Designing a minibinder against MLP-like protein 43

The target is MLP-like protein 43 from Arabidopsis thaliana: AEASSLVGKLETEVEIKASAKKFHHMFTERPHHVSKATPDKIHGCELHEGDWGKVGSIVIWKYVHDGKLTVGKNKIEAVDPEKNLITFKVLEGDLMNEYKSFAFTLQVTPKQGESGSIAHWHLEYEKISEEVAHPETLLQFCVEISKEIDEHLLAEE

The starting binder is: MREVRRLLKVRLGGSYYTEIEVPAREAARAIESTLRLKRDQPLERLEVEDLGDGWVRIIIEFGPPQ

Modelled complex:
């Protein structure tokens, strides 16, 4: 409460051409393939515990953000295939040096009356101190990977 | 209880809309970082609304890259 400026929620809505189901499946069923779509950004996803796409499973994401190699151990906190939603909650890793809590949510919805979808990302977090920046560059990272994954998925068709 | 919020909308053509809610003391930094991020796009809208209690809402729109 006294740290209300430390708590934030950043959201983005990125128009894409791929179907919502295909985009969501990239993160639930085959996240280890994301590196092929975004080779200079996401370098990999490894299954640490459980199974791909299962709530409670733990995965390790490796990626480049702000010019630095970044590693995060994330729990799959939520998966809703009907809403094309998945939430990764950060348990350990480089982000925890700056944030007391951090979660990424992706939800993909079809566009009304036309082809293509909207990739909706939510970053919910609490900073460890006021000196830490709000994660705006991570939000932009989500925009950029969404466009690259979209292009990759369209090329596979 | 208020919390920092940002909504960012990006269209296929590259136009960019953002709506930011922050303490007023952070407004200049929020605007500056957004302008720096989109320095190659034409600024089409900048509005600031007082939300009370030391908070503001900032709306910024950029057209597609030229």
């Amino acid at each position: 409460a006294e740290a209300s400026s430390l708590v934030g929620k950043l959201e983005t809505e990125v128009e894409i051409k791929a179907s919502a189901k295909k985009f969501h499946h990239m993160f639930t069923e085959r996240p280890h393939h994301v590196s092929k779509a975004t080779p200079d950004k996401i370098h990999g996803c490894e299954l640490h515990e459980g199974d791909w796409g299962k709530v409670g499973s733990i995965v390790i994401w490796k990626y480049v953000h702000d010019g630095k190699l970044t590693v995060g151990k994330n729990k799959i906190e939520a998966v809703d295939p009907e809403k094309n939603l998945i939430t990764f909650k950060v348990l350990e890793g480089d982000l925890m040096n700056e944030y007391k809590s951090f979660a990424f949510t992706l939800q993909v919805t079809p566009k009304q009356g036309e082809s293509g979808s909207i990739a909706h990302w939510h970053l919910e977090y609490e900073k460890i101190s006021e000196e830490v920046a709000h994660p705006e560059t991570l939000l932009q990272f989500c925009v950029e990977i969404s466009k690259e994954i979209d292009e990759h998925l369209l090329a596979e068709e | 209880m208020r919390e920092v919020r940002r909504l960012l909308k990006v269209r296929l053509g590259g136009s960019y809309y953002t709506e930011i809610e922050v303490p007023a003391r952070e407004a200049a930094r929020a605007i500056e970082s957004t302008l720096r991020l989109k320095r190659d796009q034409p600024l089409e809208r900048l509005e600031v609304e007082d939300l009370g209690d030391g908070w503001v809402r900032i709306i910024i729109e950029f057209g597609p890259p030229q």

All structures and binding outcomes here come from computation, not experiment.

Is the joint effect of the binder mutations L12->Y and R25->L on predicted affinity positive, negative, or null? Negative, so the starting design remains the running best. L12 lies against target E15, I16 and K17, and R25 forms a salt bridge with target E130. The mutant cannot be placed reliably, so the bulkier ring and the missing charge are only possible causes.

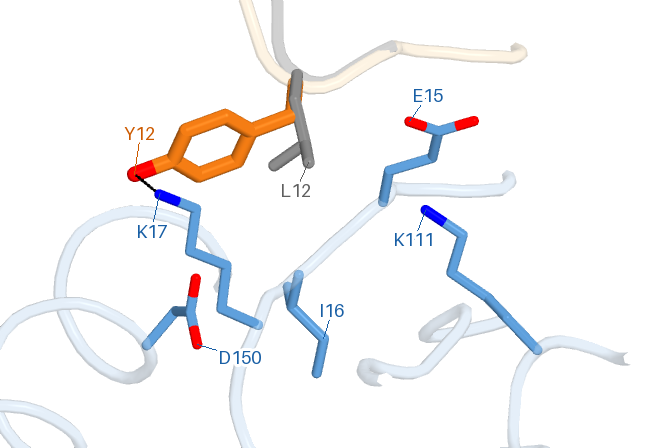
L12->Y beside target E15, I16, K17, K111 and D150, with the old side chain gray, the new one orange and target residues blue. Here and below, any dashes link polar atoms that lie close in one sampled model; the text follows the consensus of the predictions, so the two can differ.

Does R2->Y weaken or strengthen the binder's predicted grip? It weakens it greatly and is dropped. R2, in the binder's opening loop, only grazes target S4, and with tyrosine there the binder's placement becomes uncertain. So faint a contact does not explain so large a loss.

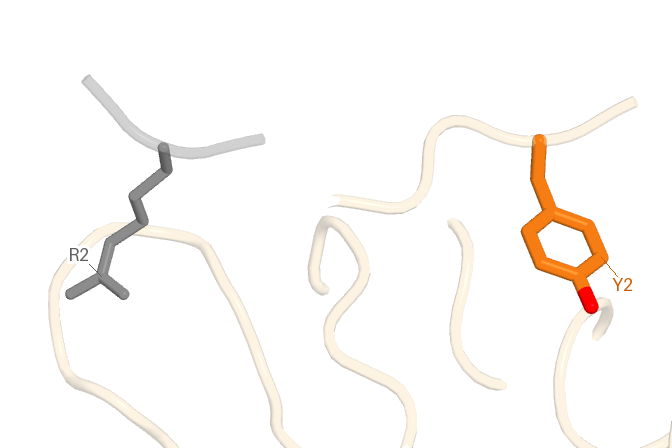
R2->Y, with the old binder laid onto the new pose and no target residue near enough to draw.

Is it true that M1->P, L7->Y and R11->G would leave binding unaffected? No, predicted binding drops, and none is kept. Position 1 has no lasting contact either way. Y7 gains a hydrogen bond to target E13 but lacks leucine's packing on target E11, while G11 gives up a salt bridge to target E15. Binder L12 also loses its backbone hydrogen bond to that glutamate. Glycine may loosen the loop, but this round cannot separate the three mutations.

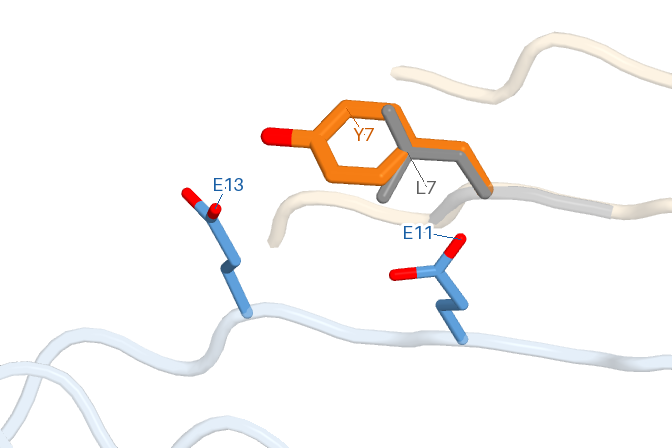
L7->Y beside target E11 and E13.

Is the effect of K9->R with T18->V on predicted affinity positive, negative, or null? Strongly positive, and both enter the running best. On the binder's first strand, K9 merely rests against target E13, whereas R9 adds a salt bridge, plausibly through arginine's longer reach. Binder R6, V10 and Y16 also gain contacts with target L139, V14 and Q140, respectively. Position 18, on the second strand, stays off the target but could influence the fold, so the credit belongs to the pair.

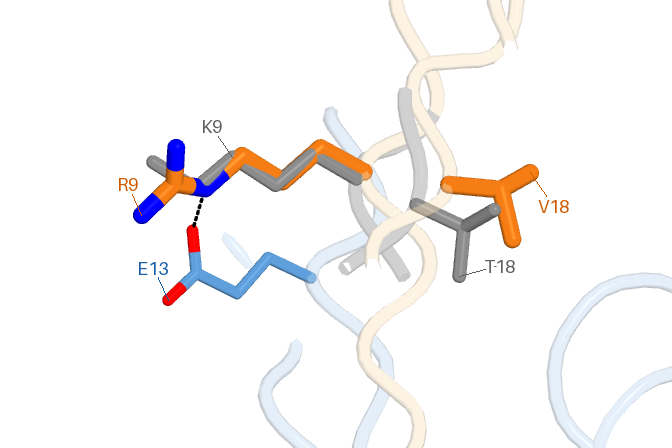
K9->R and T18->V, shown with target E13.

Does R6->K weaken or strengthen the modelled grip? Neither, it is essentially unchanged, and R6 stays. Lysine preserves the backbone hydrogen bonds to target K9 and E11 and the salt bridge to target E136. It sheds packing against target L10, E136 and L139, which new contacts elsewhere may offset.

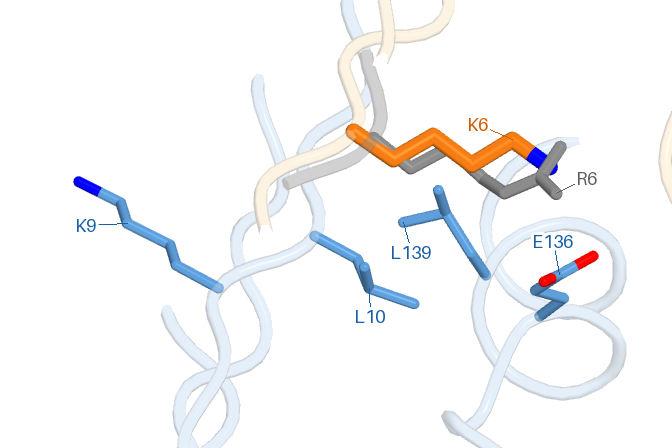
R6->K beside target K9, L10, E136 and L139.

Is it true that K38->Q would leave binding unaffected? No, predicted binding rises, and the mutation is kept. K38, on the binder's helix, only brushes target Q140, while Q38 hydrogen bonds to it and neighbouring L37 settles against it. An amide can both donate and accept hydrogen bonds, which probably suits this uncharged partner.

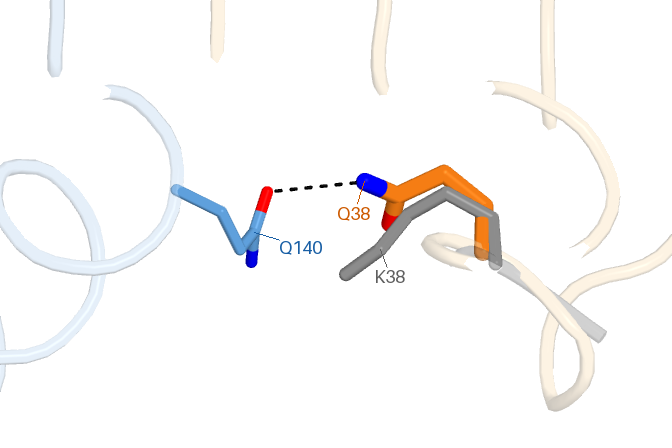
K38->Q beside target Q140.

Is the combined effect of V10->N, Y16->D and A30->N on computed affinity positive, negative, or null? Strongly negative, so the running best stands. N10 retains valine's backbone bonds and adds a hydrogen bond to target K147, but sets a polar group against the hydrophobic target V14 and V143. D16 loses tyrosine's hydrogen bond and packing with target Q140, while position 30 skims target E136 as before. Either of the first two changes could be costly, though neither is tested alone.

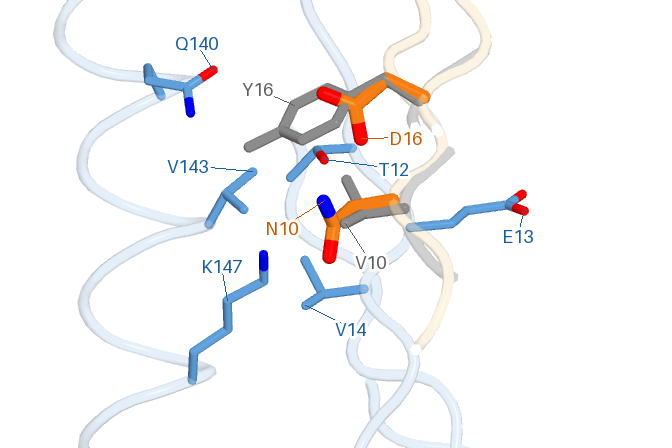
V10->N and Y16->D with target T12, E13, V14, Q140, V143 and K147.

Do V4->H, R6->Y and V10->M together weaken or strengthen the predicted grip? They weaken it and are discarded. All three strand positions hold their backbone bonds, and H4 adds a hydrogen bond to target Y125. However, Y6 cannot form the salt bridge to target E136, and M10 leans on target K147 instead of V14 and V143. Methionine may be too long for that patch, but the blame cannot be assigned to one mutation.

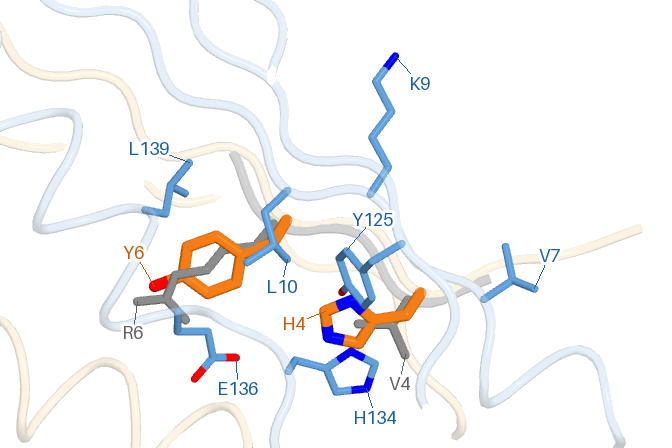
R6->Y and V4->H with target V7, K9, L10, Y125, H134, E136 and L139.

Is it true that R11->P would leave predicted binding unaffected? Yes, essentially, and it is not adopted here. In the running best, R11 lies against target E15 without a salt bridge, and proline hardly reaches that residue. This loop side chain seems to contribute little.

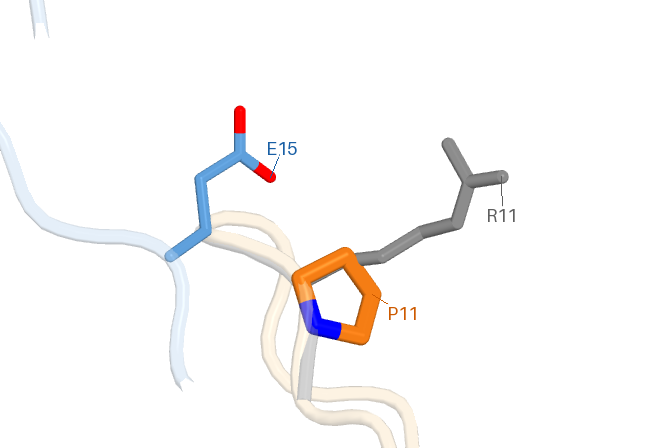
R11->P beside target E15.

Is the effect of L7->Y alone on predicted affinity positive, negative, or null? About null, so L7 stays. Tyrosine keeps the packing on target E11 and E13 and adds a hydrogen bond to the latter. Binder V4 and R6, however, lose backbone bonds to target K9, which may cancel the gain.

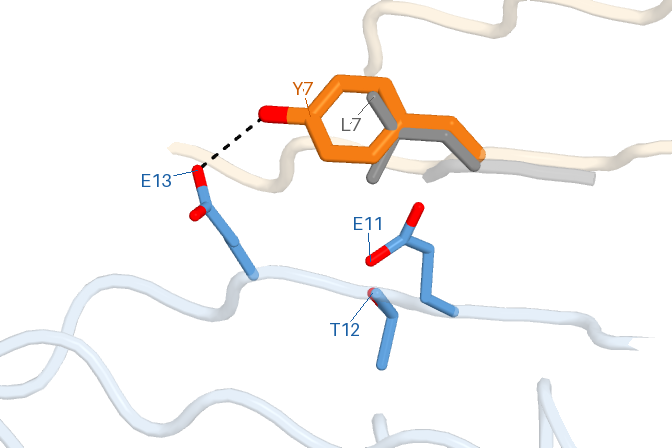
L7->Y beside target E11, T12 and E13.

Do R6->K, R11->P and Q41->N together weaken or strengthen the modelled grip? They strengthen it slightly, and all three are carried forward. K6 keeps the salt bridge to target E136 with less packing, P11 has little contact with target E15, and position 41 has no regular partner before or after. The first two were each neutral alone, and the contacts do not account for the gain.

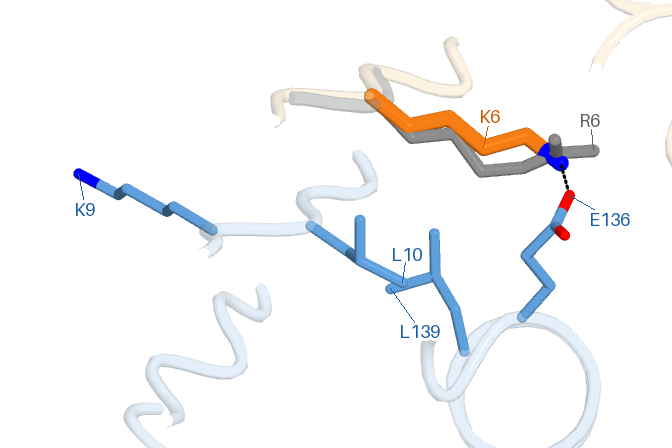
R6->K with target K9, L10, E136 and L139.

Is it true that V4->I, T34->V and Q38->F would leave binding unaffected? No, predicted binding falls sharply, and the set is rejected. I4 adds contact with target G8, and position 34 still only grazes target E136. F38 cannot hydrogen bond to target Q140 as glutamine does, and binder Y16 loses its bond to the same residue. Losing both bonds is a plausible cause, though no mutation is isolated.

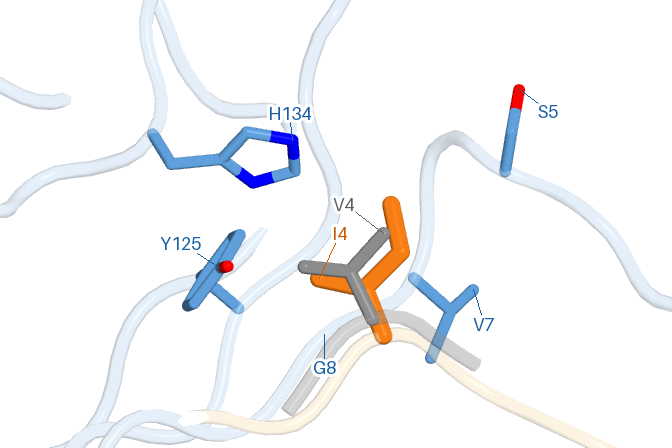
V4->I beside target S5, V7, G8, Y125 and H134.

Is the effect of K6->W on computed affinity positive, negative, or null? Essentially null, and K6 remains. Tryptophan keeps the backbone bonds and the contact with target L10, and lies against target E136 in place of the salt bridge. That charge pair thus appears replaceable, perhaps helped by a new one between binder R5 and target E11.

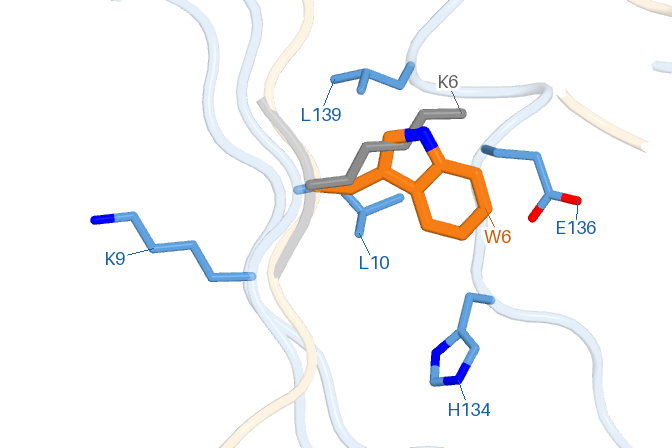
K6->W beside target K9, L10, H134, E136 and L139.

Does K6->R weaken or strengthen the predicted grip? It weakens it, so lysine is retained. Arginine keeps the salt bridge and regains packing on target E136 and L139, so the contacts offer no explanation. The two residues tied in an earlier round, suggesting that the preference depends on the rest of the binder.

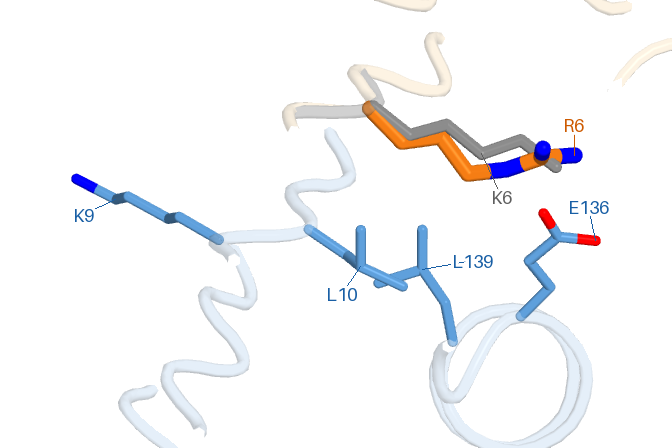
K6->R beside target K9, L10, E136 and L139.

Is it true that E32->A would leave binding unaffected? No, predicted binding rises slightly, and the mutation joins the running best. Neither residue at this helix position makes lasting contact with the target. Any benefit is presumably indirect, perhaps from a steadier helix or less negative charge near an acidic target.

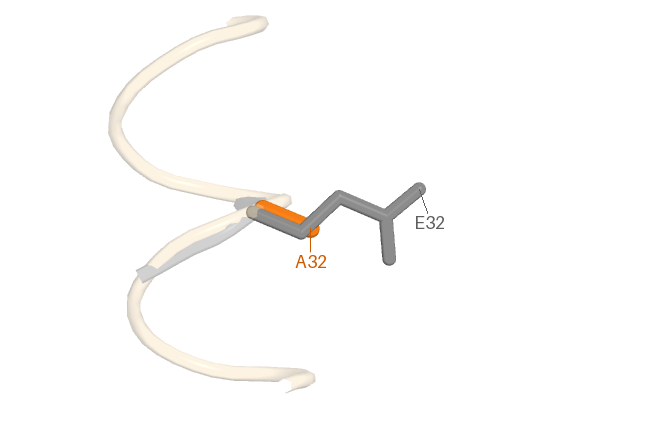
E32->A, with no target residue near enough to draw.

The best design overall carries R6->K, K9->R, R11->P, T18->V, E32->A, K38->Q and Q41->N, and is predicted to bind far better than the start, with a confidently modelled interface: MREVRKLLRVPLGGSYYVEIEVPAREAARAIASTLRLQRDNPLERLEVEDLGDGWVRIIIEFGPPQ

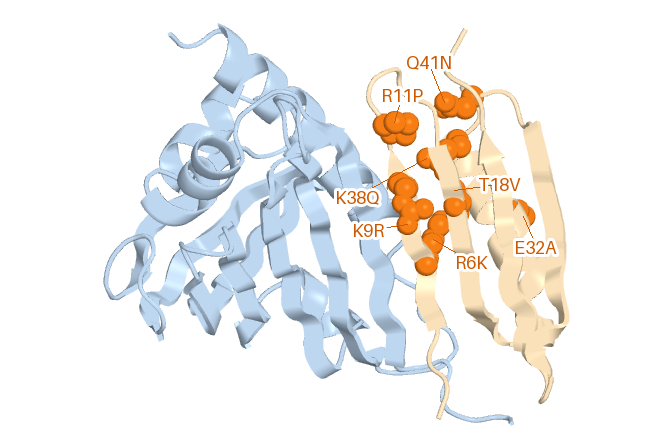
The whole final complex, with the target pale blue, the binder pale orange and side chains that differ from the start as orange spheres.

The predictions favor a binder strand whose positions 4, 6, 8 and 10 pair, backbone to backbone, with the target from V7 to E15. Along it they favor hydrophobic side chains, with V4 on target H134, L8 on target L139 and a compact V10 on target V14 and V143, followed by L12 on target I16. Arginine at binder position 9, facing target E13, is favored as tested together with V18. Position 6 accepts lysine or tryptophan beside target E136, while position 7 tolerates tyrosine and position 11 proline.

Away from the strand, the predictions favor hydrogen-bonding partners for target Q140, supplied by binder Y16 and Q38. They disfavor tyrosine at binder position 2 and, in the later design, arginine at 6. They also disfavor the combinations that strip target Q140 of partners, put a polar or long side chain at binder position 10, include glycine at 11, or replace L12 and R25 together, although those warnings rest on grouped mutations.